Fitting an antibody to a bacterial cyclo-ligase

A surface that mixes oily and charged side chains poses a chemical dilemma: a binder has to cover the oily ones without burying a charge that has no partner. This site on 5-formyltetrahydrofolate cyclo-ligase from Hoylesella shahii is such a surface, spread over strands, helices and loops. All the structures and binding effects here were computed, and none was measured.

The target sequence: MKQENKETTAVDVQPYIDALMHTFSPAATPEETTHFFTTAEVMAGMQQINPSLAVSAEQVAHALARAGFRLCNRPGSQGISFRWMFREKAPRGQDVRTK

The starting antibody Fv: VH: EVQLVESGGGLVQPGGSLRLSCAASGYTTSVYYFHWVRQAPGKGLEWVGMIHTKTGYTRFNPNFKDRFTISADTSKNTAYLQMNSLRAEDTAVYYCATSGYNGFYLDYWGQGTLVTVSS VL: DIQMTQSPSSLSASVGDRVTITCKSSQSAFNEDVFYNLLAWYQQKPGKAPKLLIYWAFNLESGVPSRFSGSGSGTDFTLTISSLQPEDFATYYCQQTYDGITTFGQGTKVEIK

Modelled complex:
């Protein structure tokens, strides 16, 4: 068995969370939420940035929770389904141009 | 912080009906679900059901055979448990509890109200 | 119907002991939407309402001492008290939510030896 020198094979997801948070902040309530995302949708967004990203959905979910994102339990056709609550930040200096 | 106070417990005869109330106070904007949980003397916890305060969506423990209904009055931050066709085995302390918007874990609890069903 | 079984049903222990309580469910508590287990632990003292200790299987509720910890996944979960204190003598319950239905285990009573 070879001794590892502290390197890990797990990808650090924090840079992708940071990128996400340039556009979104954690929503505090369902009422202020602009986007309801599943963990899979968030992971797919990260993979659009880096198609080679080797991250598990579990890593993404736990990173979202650590960053302050919260889950909403939304009733579905077959039961309760969870979504992450995202609030889109105002565009920088451009909101008055769009109607 | 959320405080919960149950009321409406008491002695009732078999076949009777009783309505319990649970009044929430404090930081009530964080209350998204009310839950009812009962505990027969010397026994464990039994979940009765829940209601979403805004939509009225409910879920029930299937063992209750539709004898109980749950309602809420959001303007009063109050939930109700209507119990019909009461039986001796319904004798228990009835707790009100709350959860946030995930509906999963019960972070605030009242002190309970005793319902005794006997002749 | 979901069956949740705690082991042991009761135990006696001394202050300072390491205590473990297990919870086994007939239904996996793992939720694919969030990749967390919908499993919580509660403490109840006689004549009092239950108190939330742990949620999402391993997260400590605010104000809960660090001697409490949770572990497990799927159908098998464990609550551990690393060094039992006099205030820890109580009954402990696990709880699962599946498809909007909440189920409690039958409870484990922890008594002073």
């Amino acid at each position: 068995m070879k001794q590892e020198n502290k390197e890990t094979t797990a990808v650090d997801v924090q840079p992708y969370i940071d990128a996400l948070m340039h556009t979104f902040s954690p929503a505090a309530t369902p009422e202020e939420t602009t986007h309801f995302f599943t963990t899979a949708e968030v992971m797919a967004g990260m993979q659009q940035i880096n198609p080679s990203l080797a991250v598990s959905a579990e890593q993404v979910a736990h990173a979202l929770a650590r960053a302050g994102f919260r889950l909403c339990n939304r009733p579905g056709s077959q039961g309760i389904s969870f979504r992450w609550m995202f609030r889109e930040k105002a565009p920088r200096g451009q909101d008055v141009r769009t109607k | 912080e959320v405080q919960l106070v149950e009321s409406g417990g008491g002695l009732v005869q078999p076949g009777g009906s009783l309505r319990l109330s649970c009044a929430a106070s404090g930081y009530t904007t964080s209350v998204y679900y009310f839950h009812w949980v009962r505990q027969a003397p010397g026994k464990g916890l039994e979940w009765v059901g829940m209601i979403h305060t805004k939509t009225g969506y409910t879920r029930f423990n299937p063992n209750f055979k539709d004898r109980f209904t749950i309602s809420a009055d959001t303007s009063k931050n109050t939930a109700y448990l209507q119990m019909n066709s009461l039986r001796a085995e319904d004798t228990a302390v009835y707790y009100c509890a709350t959860s946030g918007y995930n509906g999963f874990y019960l972070d605030y609890w009242g002190q309970g109200t005793l319902v005794t069903v006997s002749s | 119907d979901i069956q949740m079984t705690q082991s042991p049903s009761s135990l006696s222990a001394s202050v300072g002991d390491r205590v473990t309580i297990t919870c086994k469910s007939s239904q996996s508590a793992f939720n694919e939407d969030v990749f967390y287990n919908l499993l919580a632990w509660y403490q109840q003292k006689p004549g009092k309402a239950p108190k939330l200790l742990i949620y999402w299987a391993f997260n400590l509720e605010s104000g809960v001492p660090s001697r409490f910890s949770g572990s497990g996944s799927g159908t098998d979960f464990t609550l551990t008290i690393s060094s039992l204190q006099p205030e820890d003598f109580a009954t402990y319950y696990c709880q699962q939510t599946y498809d909007g239905i909440t189920t409690f285990g039958q409870g484990t009573k922890v008594e002073i030896k």

Each chain is numbered sequentially, without an antibody numbering scheme. Antibody residues are marked heavy-chain or light-chain, and unmarked residues belong to the target. Each variant was built on and compared with the best design so far, the incumbent.

Heavy-chain G103P + light-chain F35Q was predicted to impair binding. Light-chain Phe35, in CDR-L1, had rested on the target's helical Thr39 and Ala57, while heavy-chain Gly103 had no steady contact. The variant could not be placed with confidence, so either the lost ring or a stiffened CDR-H3 could have been responsible.

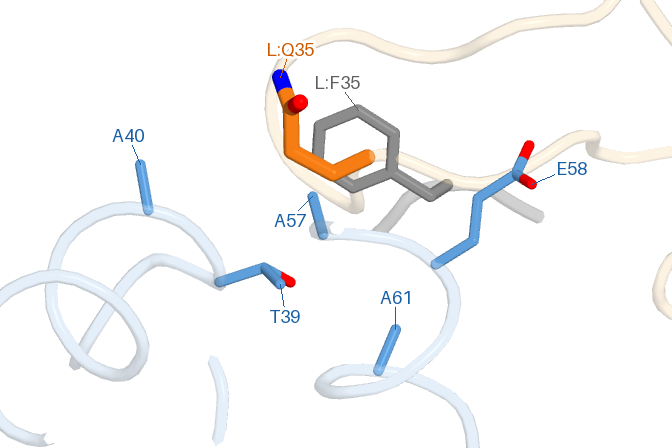
Light-chain F35Q near target Thr39 and Ala57, with the old side chain gray, the new one orange and target residues blue. In every panel, a dashed line is a polar contact in that particular model; only those that persist from model to model count as bonds in the text.

With light-chain F30Y + V34I + Y36L, the modelled interaction got stronger, and this became the incumbent. Light-chain Ile34 kept valine's hold on Leu71 and Phe82 and added a backbone hydrogen bond to Thr39. Light-chain Leu36 stayed against Trp84 but met Ala61 in place of His62, and light-chain position 30 remained out of steady contact. Aliphatic side chains plausibly suited this oily patch, although heavy-chain Tyr101 gave up some packing.

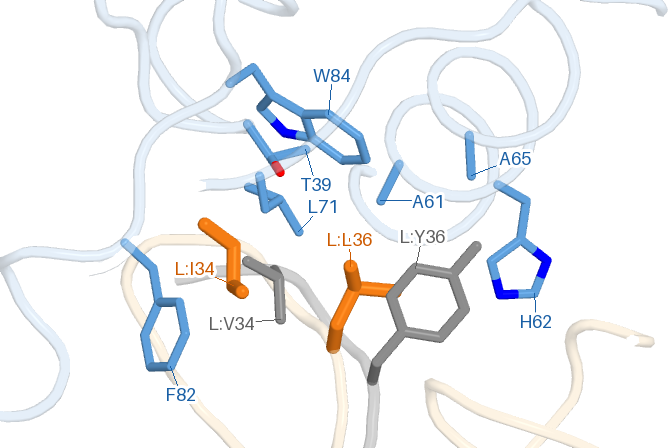
Light-chain V34I + Y36L among target Thr39, Ala61, Leu71, Phe82 and Trp84.

Heavy-chain N102K + Y105D was predicted to bind far worse. In CDR-H3, heavy-chain Asn102 had lain against Cys72 and Phe82, whereas heavy-chain Tyr105 made no steady contact. No reliable pose emerged, so a poor fit of charged lysine on that nonpolar surface is only a guess.

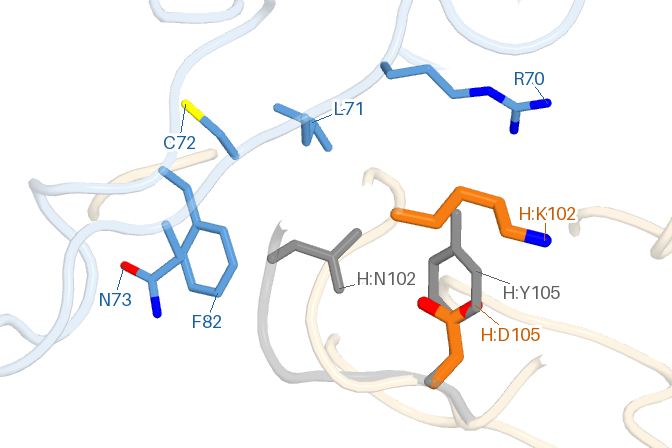
Heavy-chain N102K + Y105D, laid onto the earlier pose, near target Leu71, Cys72 and Phe82.

Light-chain F35Y was computed to be favorable and was carried forward. The ring still covered Thr39 and Ala57 and now reached Glu58, and heavy-chain Asn102 gained a hydrogen bond to the Leu71 backbone. Tyrosine probably suited this spot by preserving the ring while offering a polar tip near an acid.

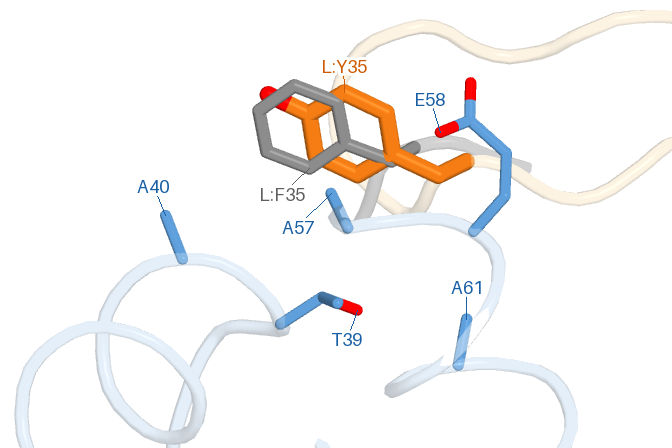
Light-chain F35Y beside target Thr39, Ala57 and Glu58.

For heavy-chain Y33L + Y101R, the predicted effect was strongly negative. Heavy-chain Tyr33 had only grazed Asn73, but heavy-chain Tyr101 had covered Thr29, Pro30 and Cys72 and paired its backbone with that of Asn73. Arginine is a poor stand-in for a ring on such a surface, though the uncertain pose left the cause open.

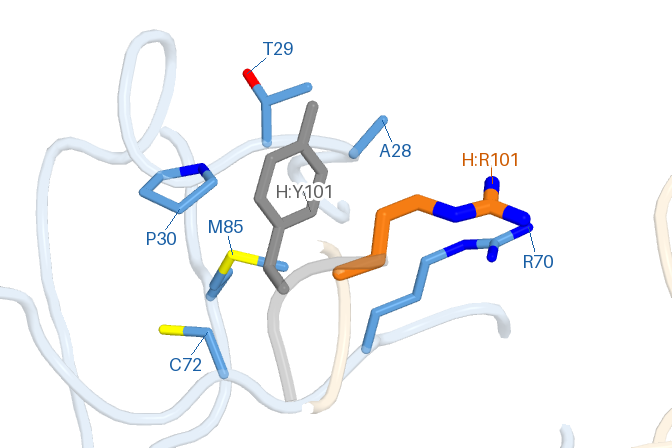
Heavy-chain Y101R near target Thr29, Pro30 and Cys72.

Heavy-chain Y33M + N102S + light-chain N31L + Y35W made the modelled interaction much weaker. Heavy-chain Ser102 lost asparagine's hydrogen bonds to Leu71 and Asn73, and heavy-chain Met33 found no steady partner. Light-chain Leu31 settled on Phe82, and light-chain Trp35 touched the same residues as tyrosine had. The lost bonds may have mattered, but no single change could be blamed.

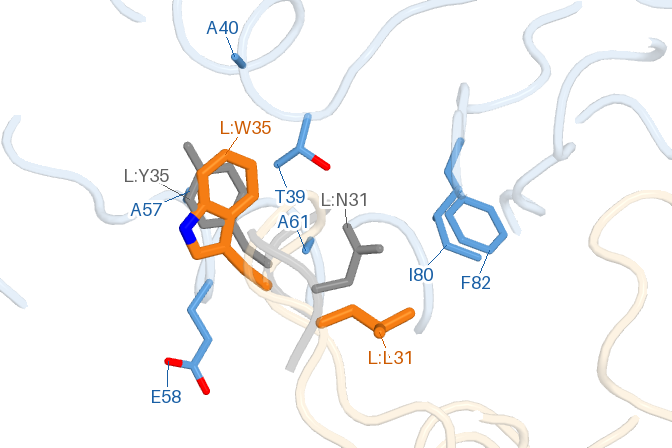
Light-chain Y35W + N31L near target Thr39, Ala57, Glu58 and Phe82.

Heavy-chain H52Y + light-chain I34V + L36V left predicted binding about level, and the incumbent stayed. The pose shifted, and heavy-chain Tyr52 gained a contact with Pro75. Light-chain Val34 lacked the bond to Thr39, while light-chain Val36 traded Ala61 and Trp84 for His62. Extra packing by CDR-H3 may have offset these losses.

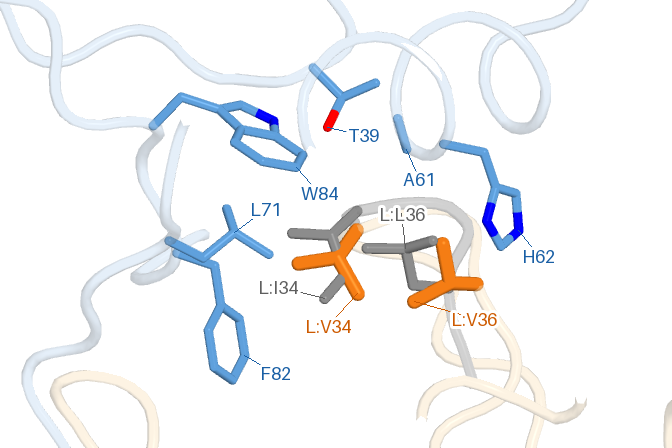
Light-chain I34V + L36V among target Thr39, His62, Leu71, Phe82 and Trp84.

Heavy-chain Y101F + N102S + light-chain F58W was computed to be unfavorable. Heavy-chain Phe101 kept tyrosine's contacts and added Ala28 and Met85, and heavy-chain Ser102 bonded through its backbone to Leu71 and Asn73, trading Cys72 for Phe82. In CDR-L2, light-chain Trp58 held His62 but lost Arg66. These contacts did not clearly explain the decline.

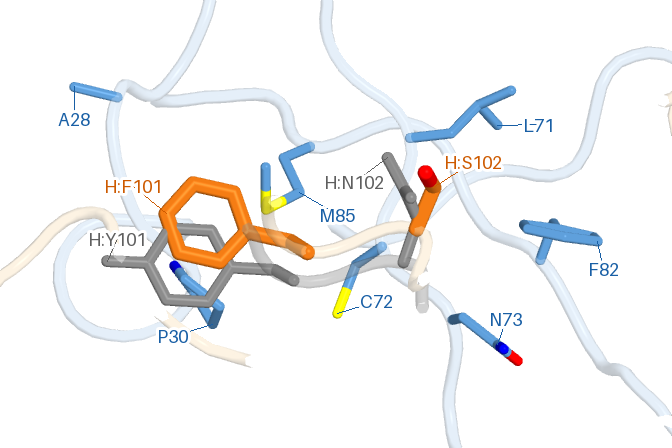
Heavy-chain Y101F + N102S near target Pro30, Leu71, Asn73 and Met85.

Heavy-chain T55N + F104L + D107E + light-chain D33E was predicted to improve binding and took over as incumbent. Heavy-chain Leu104 reached Phe82 and heavy-chain Glu107 formed a salt bridge with Arg70, where neither predecessor had made steady contact. Light-chain Asp33 had merely brushed Ile80, but glutamate lay against Phe82 and hydrogen-bonded to its backbone. Heavy-chain position 55 stayed clear of the target. The longer reach of the acids may have helped.

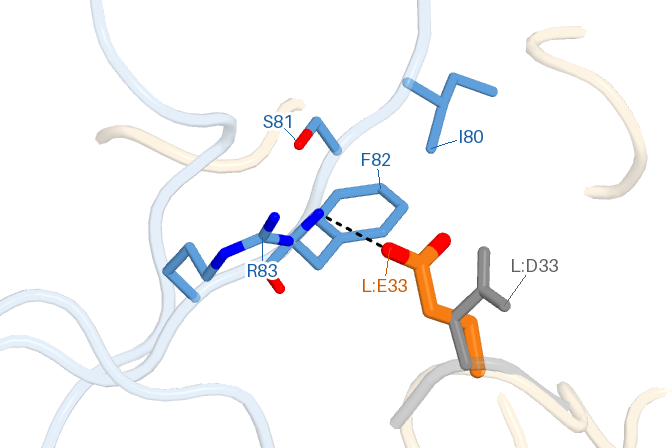
Light-chain D33E beside target Ile80, Ser81, Phe82 and Arg83.

The modelled interaction got weaker with heavy-chain Y32N + light-chain Y30R. Heavy-chain Tyr32 had sat on Pro30 and hydrogen-bonded to Glu31, and asparagine did neither. Light-chain Tyr30 had by now acquired a hydrogen bond to Glu58, which arginine scarcely reached despite its opposite charge. Both tyrosines had apparently been useful for combining packing with a polar bond.

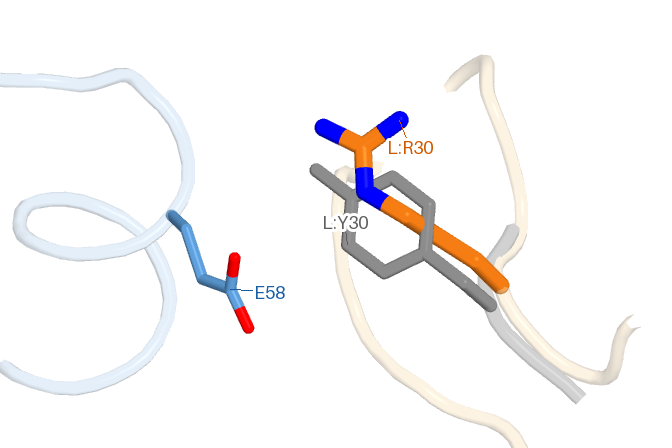
Light-chain Y30R beside target Glu58.

Heavy-chain N102S + light-chain N59D was predicted to bind better and became the incumbent. Light-chain Asn59 had only skimmed His62 and Ala65, whereas aspartate hydrogen-bonded to His62 and formed a salt bridge with Arg66. Heavy-chain Ser102 kept its packing on Leu71 and Phe82 but lost Cys72 and a hydrogen bond. Since serine had also appeared in two unfavorable variants, the acid seemed the likelier source of the gain, though it was not tested alone.

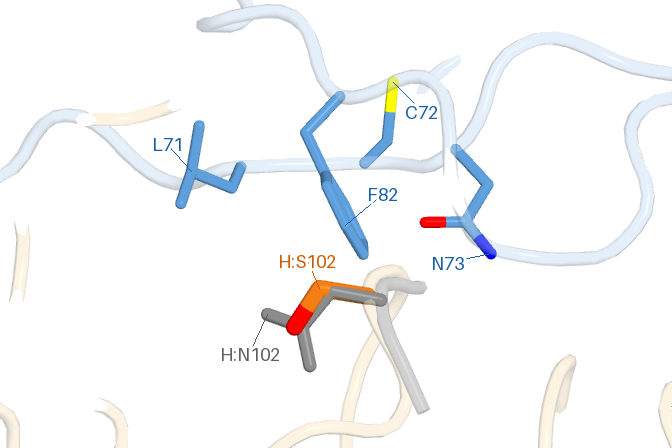
Heavy-chain N102S near target Leu71, Cys72 and Phe82.

Light-chain E33I + I34T + W56Q had an essentially neutral predicted effect and was not kept. Light-chain Glu33 had been bonding to Phe82 and Arg83, while isoleucine simply leaned on Ile80. Light-chain Thr34 preserved its predecessor's contacts, but light-chain Gln56 loosened tryptophan's hold on Leu71. The bridge to Arg66 also vanished. New packing, including heavy-chain Tyr57 on Pro75 and Gly76, may have compensated.

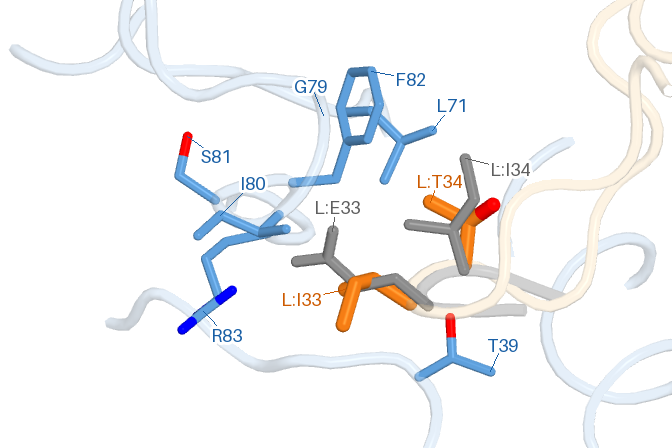
Light-chain I34T + E33I near target Thr39, Leu71, Ile80, Phe82 and Arg83.

Heavy-chain Y33H + S102T + light-chain Y35N + D59R was computed to be highly unfavorable. Light-chain Arg59 gave up His62 and Arg66 for Ala65, as might be expected when a positive charge faces another. Heavy-chain His33 lost the hydrogen bond that tyrosine had formed with Asn73. Heavy-chain Thr102 added Cys72, and light-chain Asn35 still touched Thr39 and Ala57, though without a ring to cover them.

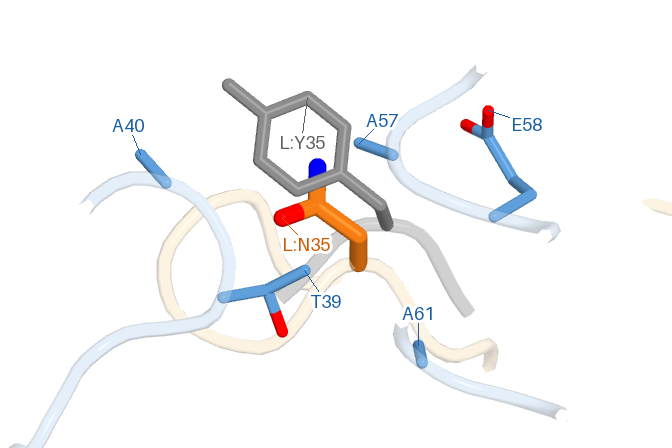
Light-chain Y35N beside target Thr39 and Ala57.

Heavy-chain S102L + L104G + light-chain E33L + L36F was predicted to impair binding severely. The original heavy-chain pair had flanked Phe82, light-chain Glu33 had bridged to Arg83, and light-chain Leu36 had fitted against Ala61, His62 and Trp84. With no trustworthy pose, crowding by the bulkier residues and the loss of leucine's packing on Phe82 both remained conjecture.

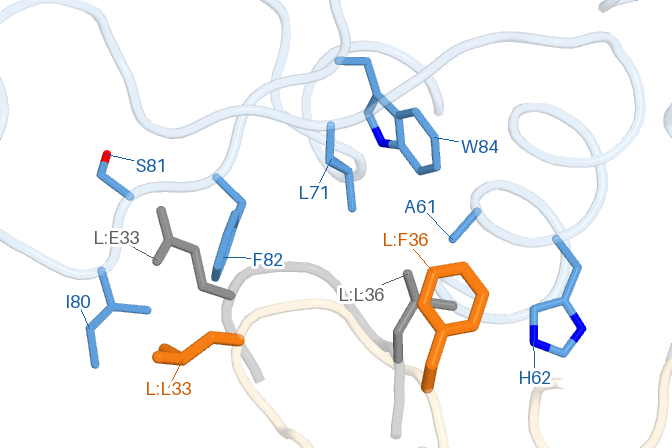
Light-chain L36F + E33L near target Ala61, His62, Phe82 and Trp84.

The predicted effect of light-chain L36N + F58S was strongly negative. Light-chain Asn36 hydrogen-bonded to His62 but abandoned leucine's packing, and light-chain Ser58 lost the ring's contact with His62. The bridge to Arg83 disappeared too. A polar bond seemed a poor exchange for nonpolar coverage here.

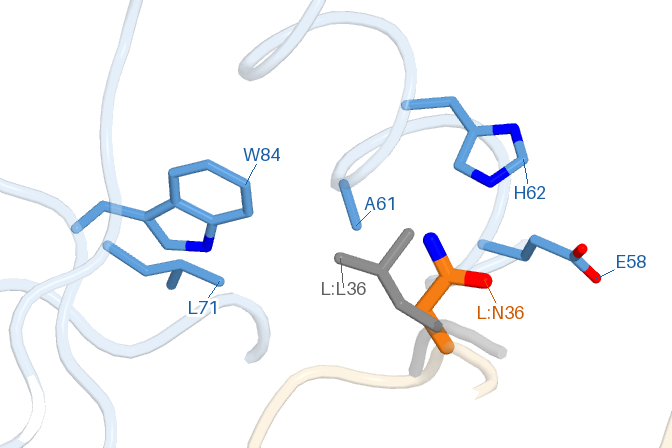
Light-chain L36N among target Ala61, His62 and Trp84.

Light-chain F58I + Y98D made little difference to the modelled interaction, leaving the incumbent in place. Light-chain Ile58 lay against His62 as phenylalanine had, suggesting that this contact did not require a ring. Light-chain position 98, in CDR-L3, had no steady contact either way.

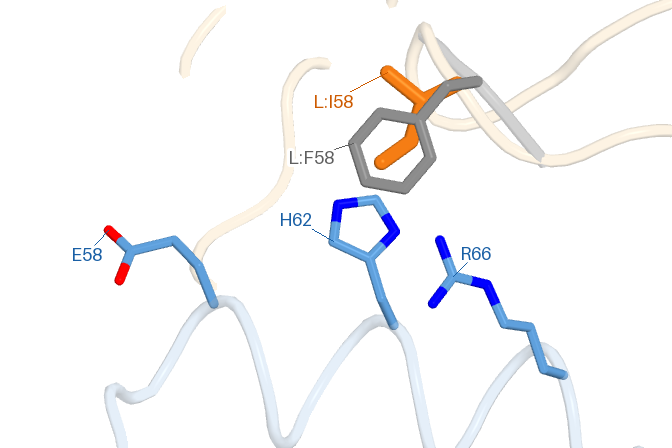
Light-chain F58I near target His62 and Arg66.

The best design therefore carried heavy-chain T55N + N102S + F104L + D107E and light-chain F30Y + D33E + V34I + F35Y + Y36L + N59D. It was predicted to bind far better than the start, with a confidently modelled interface.

Its sequence: VH: EVQLVESGGGLVQPGGSLRLSCAASGYTTSVYYFHWVRQAPGKGLEWVGMIHTKNGYTRFNPNFKDRFTISADTSKNTAYLQMNSLRAEDTAVYYCATSGYSGLYLEYWGQGTLVTVSS VL: DIQMTQSPSSLSASVGDRVTITCKSSQSAYNEEIYLNLLAWYQQKPGKAPKLLIYWAFDLESGVPSRFSGSGSGTDFTLTISSLQPEDFATYYCQQTYDGITTFGQGTKVEIK

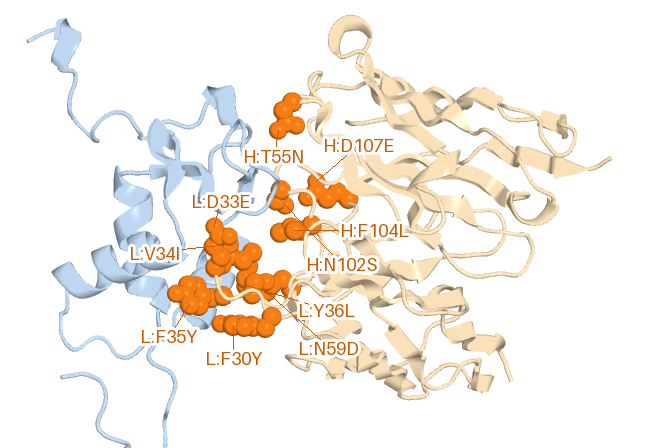
The final complex, with the target pale blue, the binder pale orange and side chains that differ from the start as orange spheres.

The predictions favor nonpolar coverage of the target's Leu71, Phe82 and Trp84, supplied by light-chain Ile34 and Leu36 and heavy-chain Leu104, with a small polar residue at heavy-chain 102. They favor tyrosine at light-chain 35 over Thr39 and Ala57, the clearest lesson because it was tested alone. They also favor keeping heavy-chain Tyr32 and Tyr101 around Pro30, heavy-chain Tyr33 by Asn73, and a medium-sized hydrophobe at light-chain 58 against His62. At the rim, they favor an acid at light-chain 59 facing His62 and Arg66, while light-chain Glu33 near Arg83 appeared more replaceable.

The evidence on what to avoid came from combined changes and is less certain. The predictions disfavor a positive charge facing Arg66, long basic residues at heavy-chain 101 and 102, small polar residues at light-chain 36 and 58, a ring at light-chain 36, and stripping the ring from light-chain 35.